Designing a minibinder against a gamma-glutamylcyclotransferase family protein

The site on this gamma-glutamylcyclotransferase family protein from Nematocera poses a problem of mixed chemistry. A short helical stretch sets greasy side chains beside amides and charges of both signs, while nearby loops add prolines, tyrosines and a glutamate. A binder must cover the nonpolar surface without stranding the polar groups that it takes out of water.

Target sequence: MATSSNLIRVFVYGTLKSGQPNHFLMQDVKNGMAKFIARAVTTEKFPLVVATRYNIPFLLNKPGTGNYINGEIYEVDQQMFEVLDKLEDYPTWYDREILEMSTTDQKISCWIYMLKNYPEKLLKLPMLTSYESSVDKPYLESYYDYCSMETMNEDLKNF

Starting binder, a minibinder of 94 residues: SDELREFLRRLARAEGLSEEDIEELLRNAAERLRERFGAQGMDLPYVRGFLAAARGDAAEFASAGVSLDDPQFQRFVRYFLRRLREDLAEERNQ

Structure prediction before any mutation:
């Protein structure tokens, strides 16, 4: 079966970025194909916050608030895109939109995952320009893999 | 060293691999890693660290720059072991 060059562009800003805790998911060739295109920044401001005891990055769908967000553009095939949808629990948990990202040379339309429904108190957290997992605030997988929406909402409410 | 291999055995048992599959993993780690991460992926620190650990090669493990206490390395190890268990189960069904 020959596929055309209908690749999907995705902007990643969190744990999937190069050097971040979930990047190996994009490197596993049995998940599909992912090719790094460019570093980029969002053309609108969004709140990027780290929340819960598991230090999970959330990009909140509140355009005009927060910062321009640094991230990376990948071209992925359909198989990898389905892996990313499953990781983000789209459309139940995260939603996704096509937005324009700025690179050094041009603007590129990309899918981006954002949290549409969230407690307003998350807007009181420090708002980042760029996410990195650190020794002081390490991303903790066990919560994310086993959390239901109700459990996640409770942890976000009580954070 | 025995610490490195025992680390992998402990995590592999926790992920549900049989003792036979654990022995195969330790013997064949390079082939299994290459199948998932390709030739270029064999230079990735976590892949190098896993392979060094499977071989008990403490010097190579140190040079890869990973640590057994690093939760992100442990996360990678569990991920790969889960995928390996699924691969081995599929192979038995063929």
């Amino acid at each position: 079966m020959a596929t055309s060059s209908n690749l999907i562009r995705v902007f990643v800003y969190g744990t999937l970025k190069s050097g971040q805790p979930n990047h190996f998911l994009m490197q596993d060739v049995k998940n599909g194909m992912a090719k790094f295109i460019a570093r980029a920044v969002t053309t609108e401001k969004f709140p990027l916050v780290v929340a819960t005891r598991y230090n999970i990055p959330f990009l909140l769908n509140k355009p005009g608030t927060g910062n321009y967000i640094n991230g990376e553009i990948y071209e992925v095939d359909q198989q990898m895109f389905e892996v990313l949808d499953k990781l983000e629990d789209y459309p139940t948990w995260y939603d996704r939109e096509i937005l324009e990202m700025s690179t050094t040379d041009q603007k590129i339309s990309c899918w981006i995952y954002m949290l549409k429904n969230y407690p307003e108190k998350l807007l009181k957290l420090p708002m980042l320009t760029s996410y990195e997992s650190s020794v002081d605030k390490p991303y903790l997988e066990s919560y994310y893999d086993y959390c239901s929406m109700e459990t996640m909402n409770e942890d976000l409410k009580n954070f | 060293s025995d610490e490195l291999r025992e680390f992998l055995r402990r995590l592999a048992r926790a992920e549900g691999l049989s003792e036979e599959d654990i022995e195969e993993l330790l013997r064949n780690a390079a082939e299994r890693l290459r199948e998932r991460f390709g030739a270029q992926g064999m230079d990735l620190p976590y892949v190098r660290g896993f392979l060094a650990a499977a071989r008990g090669d403490a010097a190579e493990f140190a040079s890869a720059g990973v640590s057994l206490d690093d939760p992100q390395f442990q996360r990678f190890v569990r991920y790969f072991l889960r995928r390996l268990r699924e691969d081995l189960a599929e192979e038995r069904n063929q």

Both the structures and the changes in binding described here are computed for each variant, not measured. At the start, the binder's helix 2 meets the target from Q27 to K30, while its helix 5 lies across target P21, N22, F24 and L25 and reaches E141. Every substitution is in the binder, and each variant is compared with the parent, meaning the best design so far.

Problem: What is the expected affinity change for the L44T variant?

Solution: An increase. In a binder loop, L44 rests against target Q27, whereas the smaller, more polar threonine only grazes it. Binder Y79 also stops packing against target D28. These losses do not explain the gain, but L44T is carried forward.

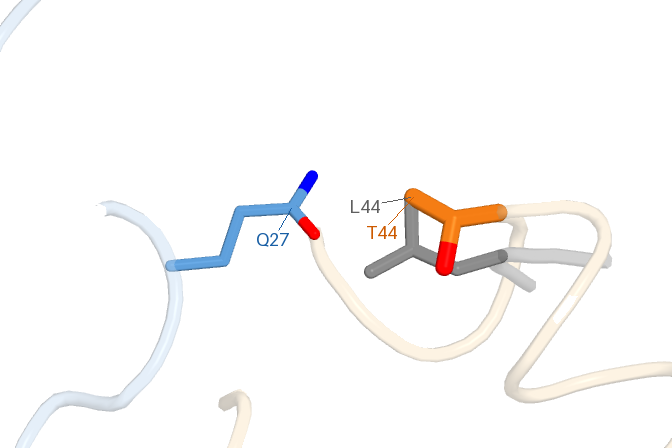
L44T beside target Q27, with the old side chain in gray, the new one in orange and the target in blue. These views use one predicted model apiece and draw its polar contacts as dashes; the discussion ignores those that don't recur across predictions.

Problem: Is R78G predicted to be a help, a hindrance or neither for binding?

Solution: Neither, really. R78 in helix 5 packs against target Y144, and glycine keeps only a faint touch there and at Y143. Binder R75 gains a hydrogen bond to the backbone of target S142 and packs on Y143, perhaps compensating. The parent stays.

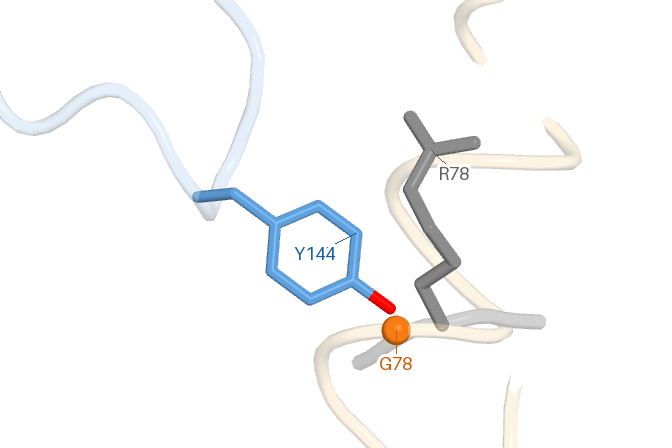
R78G near target Y144.

Problem: Suppose F37V and D87E are swapped in together. Would that be a predicted upgrade?

Solution: No, a large downgrade. The F37 ring in helix 2 covers target Q27 and D28, while valine scarcely reaches Q27. In helix 5, D87 forms a salt bridge with target K30 that the longer glutamate fails to keep. Either loss could matter, and the pair is dropped.

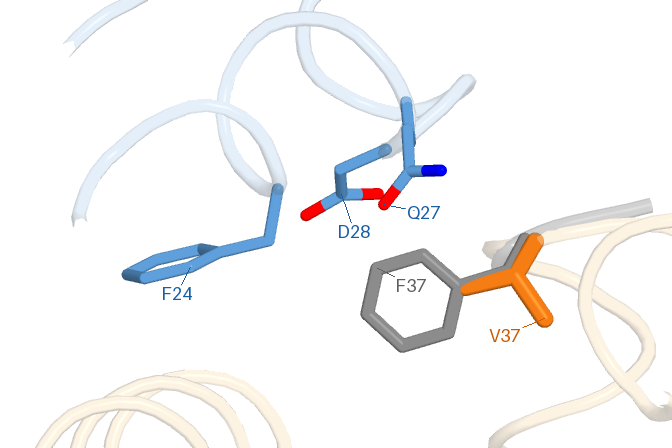
F37V with target F24, Q27 and D28.

Problem: Which way does the modelled affinity move with R83Y?

Solution: Sharply downward. R83 in helix 5 both packs against and hydrogen-bonds to target Y143, but tyrosine finds no lasting contact. Binder Y79 also loses its hydrogen bond to target N31. New contacts from binder R75 and R78 to target E141 apparently cannot make up the difference, so R83 stays.

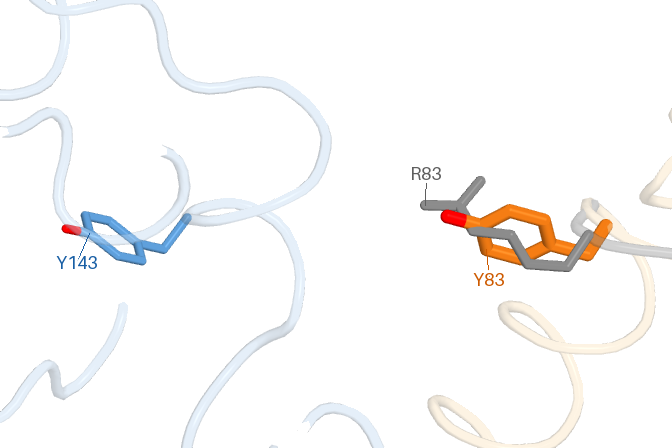
R83Y next to target Y143.

Problem: What affinity change is expected from R78N together with R82T?

Solution: None to speak of. Both helix 5 arginines lean on target Y144. Asparagine hardly touches it, and threonine has no stable partner. As with R78G, packing on this tyrosine seems dispensable, and the parent is unchanged.

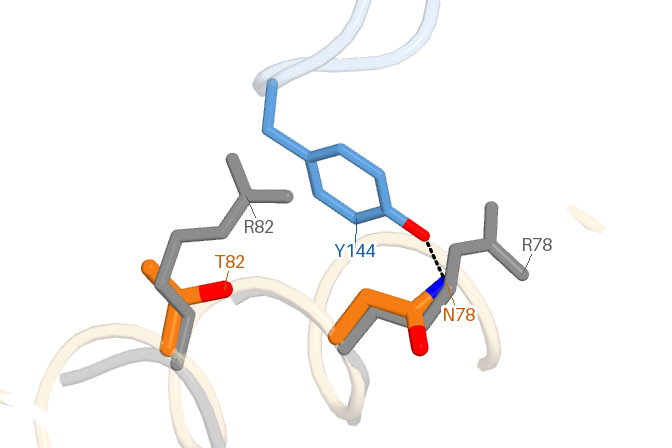
R78N and R82T near target Y144.

Problem: What is the computed verdict on R83N: help, hindrance or neither?

Solution: A hindrance, though less severe than R83Y. Asparagine can form hydrogen bonds, but here it loses both the bond and the packing with target Y143. Since a ring and a short amide each fare worse, arginine's long, flexible reach probably matters, and it is retained.

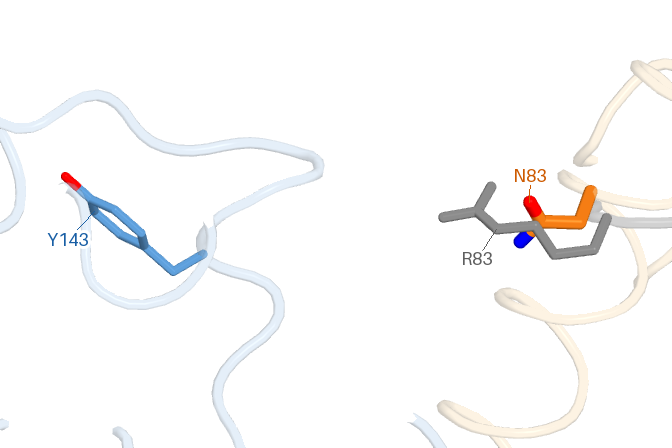
R83N next to target Y143.

Problem: If E15Q is swapped in, is binding predicted to improve?

Solution: No, it is more of a wash. E15 in helix 1 just brushes target Y144, and the neutral glutamine makes no persistent contact. Binder Y79 regains packing on target D28, while binder R75 loses it on target Y139. This peripheral charge seems to matter little, and the parent stands.

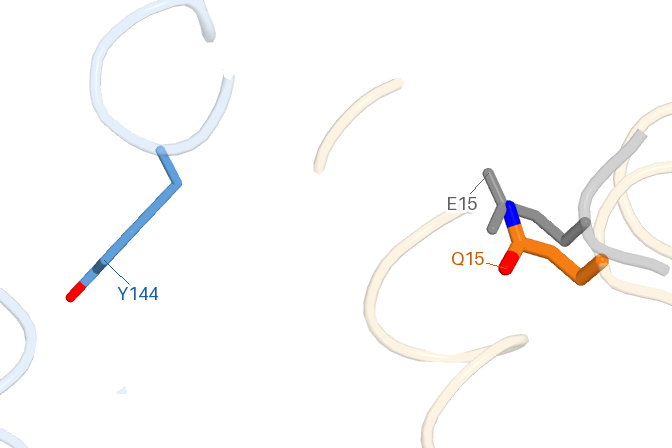
E15Q near target Y144.

Problem: In which direction does E35Q move the predicted affinity?

Solution: Nowhere; it stays put. At this helix 2 position, glutamate and glutamine alike only skim target V29 and K30, so removing the charge breaks no established pairing. The substitution is not kept.

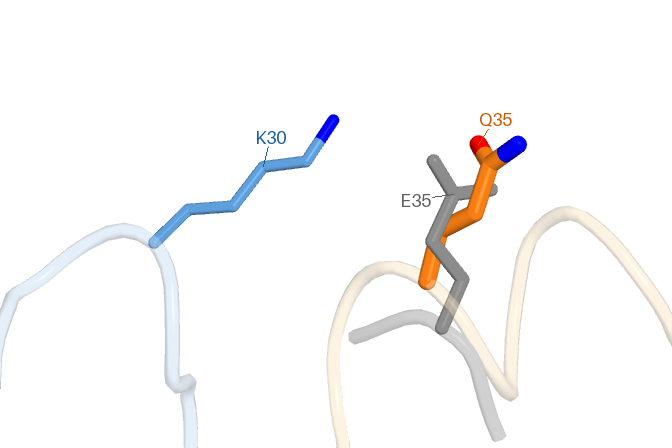
E35Q near target K30.

Problem: What is the expected affinity change for Y79G?

Solution: A large decrease. From helix 5, Y79 packs against target F24, L25 and Y143 and hydrogen-bonds to D28 and N31. A ring tipped with a hydroxyl suits this meeting of greasy and polar surfaces. Glycine offers neither feature and may also loosen the helix. The variant cannot be placed reliably on the target, and Y79 stays.

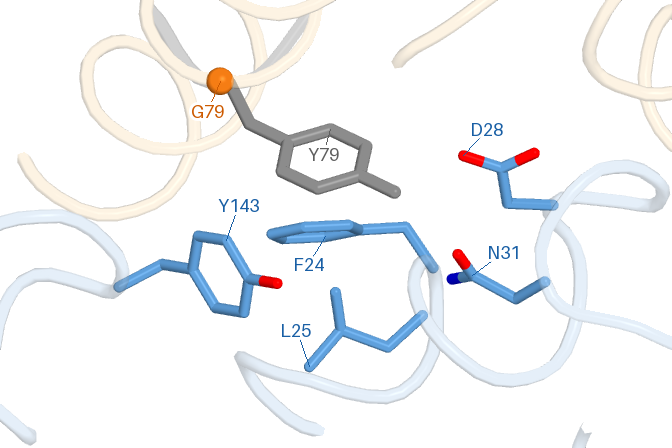
Y79G laid onto the parent's pose, with target F24, L25, D28, N31 and Y143.

Problem: Should R75H be expected to help binding, hinder it or do neither?

Solution: To help. R75 in helix 5 packs on target Y139 and hydrogen-bonds to N22 and the E141 backbone. Histidine still engages all three and adds packing against P21, N22 and F24. Its compact ring plausibly fills this spot better while still serving the polar groups. Elsewhere, binder E15 gains packing and a hydrogen bond with target Y144, and binder R82 forms a salt bridge with target E141. R75H joins L44T in the parent.

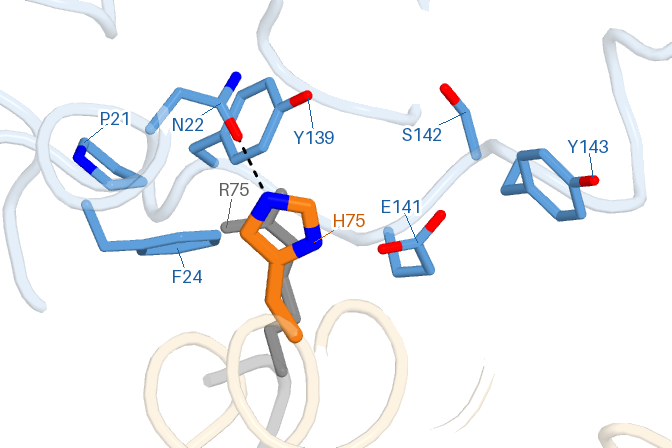
R75H among target P21, N22, F24, Y139 and E141.

Problem: Suppose R36K is swapped in. Would the predictions call that an upgrade?

Solution: No, a steep downgrade. R36 in helix 2 packs on target D28 and K30, forms a salt bridge with D28 and makes a backbone-to-backbone hydrogen bond with V29, despite the like charge of K30 nearby. Lysine keeps the positive charge, yet the binder has no trustworthy placement. Arginine's broad, flat guanidinium group may hold D28 in a way that a single amine cannot. R36 is retained.

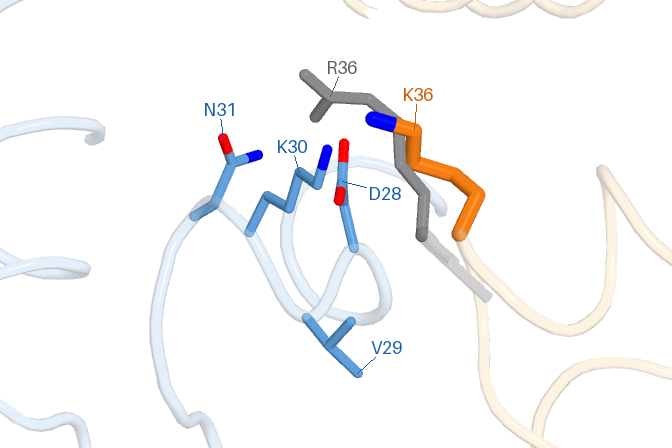
R36K with target D28, V29, K30 and N31.

Problem: Which way does the computed affinity move with E35Q, now in the parent carrying H75?

Solution: It holds about level. In this parent, E35 does form a salt bridge with target K30, and glutamine trades it for glancing contact with V29 and K30. The bridge seems to be worth little, perhaps because water competes for both charges. The parent stays.

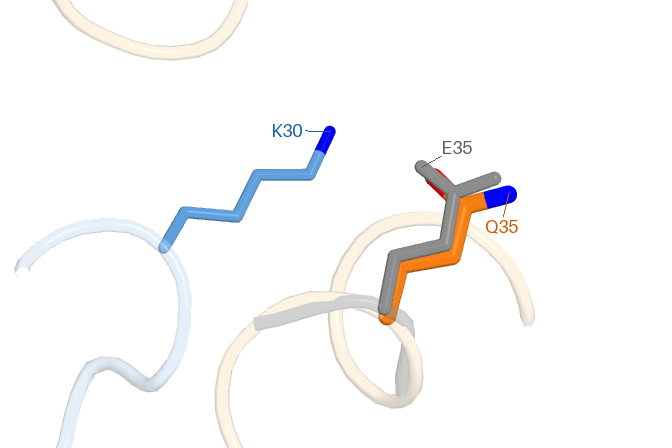
E35Q beside target K30.

Problem: What affinity change is expected from E35Y combined with Y79R?

Solution: A large decrease. The pair removes the E35 bridge to target K30 and the tyrosine that packs on target F24 and L25 and bonds to D28 and N31. No dependable bound arrangement emerges. The earlier variants make Y79R the likelier cause, although neither of these substitutions is tested alone. Both are dropped.

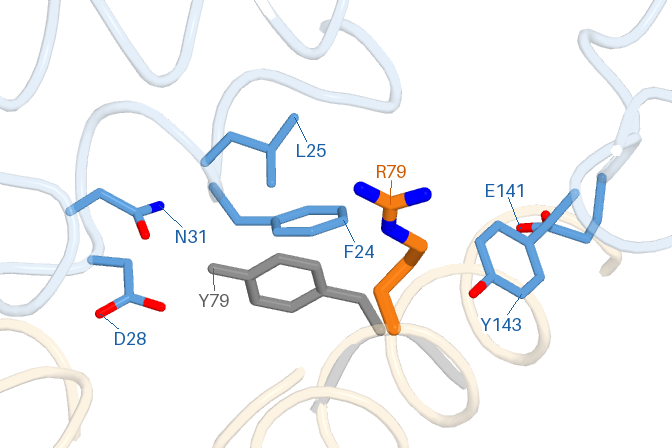
Y79R laid onto the parent's pose, with target F24, L25, D28 and N31.

Problem: Taken together, are G41N and Q72R a predicted help, a hindrance or neither?

Solution: A help. In a binder loop, G41 has no regular partner, whereas asparagine packs against target Q27. In helix 5, Q72 packs only on target P21, while the longer arginine also lies along P138 and Y139 and hydrogen-bonds to S133. Binder P71 and H75 gain packing on target P138 and E141, respectively, although binder E15 lets go of target Y144 and binder E35 loses its salt bridge. Broader coverage may explain the gain, but the credit cannot be divided. Both substitutions enter the parent.

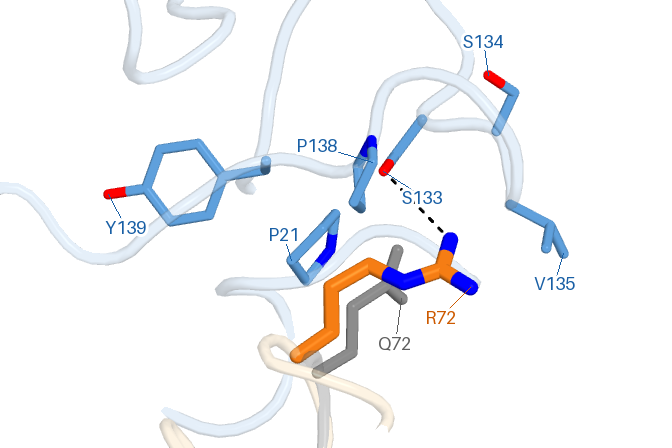
Q72R with target P21, S133, P138 and Y139.

Problem: If E24D is swapped in, is that an upgrade for modelled binding?

Solution: No, it makes little difference. Neither acid at this helix 2 position stays in touch with the target. Binder H75 gains a hydrogen bond to target E141 without evident benefit, and the parent is kept.

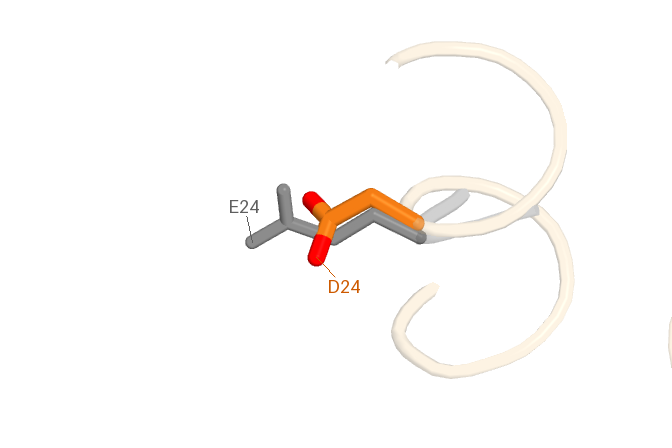
E24D, with no target residue close enough to be drawn.

Problem: In which direction does the predicted affinity move with F37I and N41L together?

Solution: Far downward. F37 now packs on target F24, Q27 and D28, but isoleucine only grazes Q27. Leucine packs on Q27 as N41 does. Binder R72 loses its hydrogen bond to target S133, while binder F80 gains packing on target F24. As with F37V, losing the broad ring is a plausible cause, but a second substitution again prevents a firm conclusion. The pair is dropped.

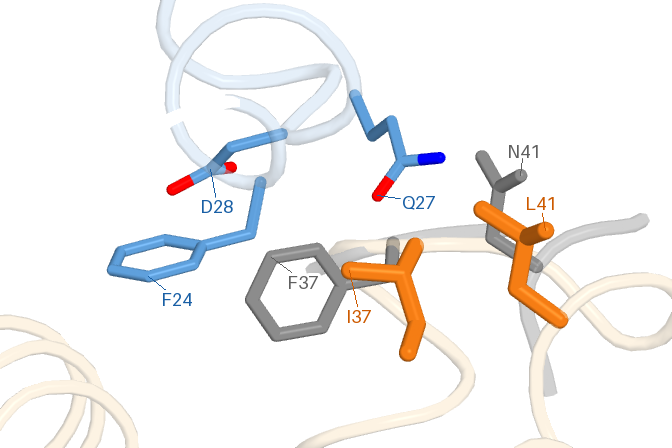
F37I and N41L with target F24, Q27 and D28.

The best design overall carries G41N, L44T, Q72R and R75H. It is predicted to bind far better than the starting design, with a confidently modelled interface.

Final binder: SDELREFLRRLARAEGLSEEDIEELLRNAAERLRERFGAQNMDTPYVRGFLAAARGDAAEFASAGVSLDDPRFQHFVRYFLRRLREDLAEERNQ

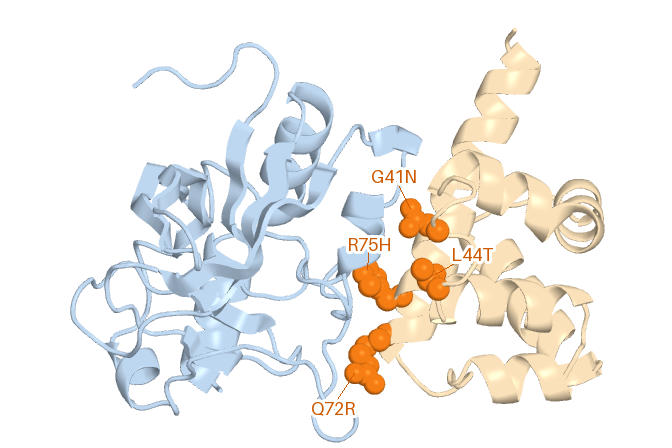
The whole final complex, with the target in pale blue, the binder in pale orange and the side chains that differ from the start as orange spheres.

The predictions favor a binder that surrounds target F24 with rings and satisfies the polar groups beside it. Binder F37, Y46, H75, F76 and Y79 all pack there. Position 79 favors tyrosine, which also bonds to target D28 and N31, and position 75 favors histidine, which packs while bonding to target N22. Position 36 favors arginine against target D28. Arginine is also preferred at 83, although its contact with target Y143 is not among those in the final model. Around this core, the predictions favor threonine at 44 and, as a pair, asparagine at 41 against target Q27 and arginine at 72 reaching the target loop around S133 and P138.

They argue against stripping the ring from 79, treating lysine as equivalent to arginine at 36, or putting tyrosine or asparagine at 83. Less certainly, they discourage branched aliphatic side chains at 37 and lengthening D87, which pairs with target K30. Binder positions 15, 24, 35, 78 and 82 tolerate the substitutions tried, apart from E35Y, which cannot be judged alone, so they appear to offer the most freedom.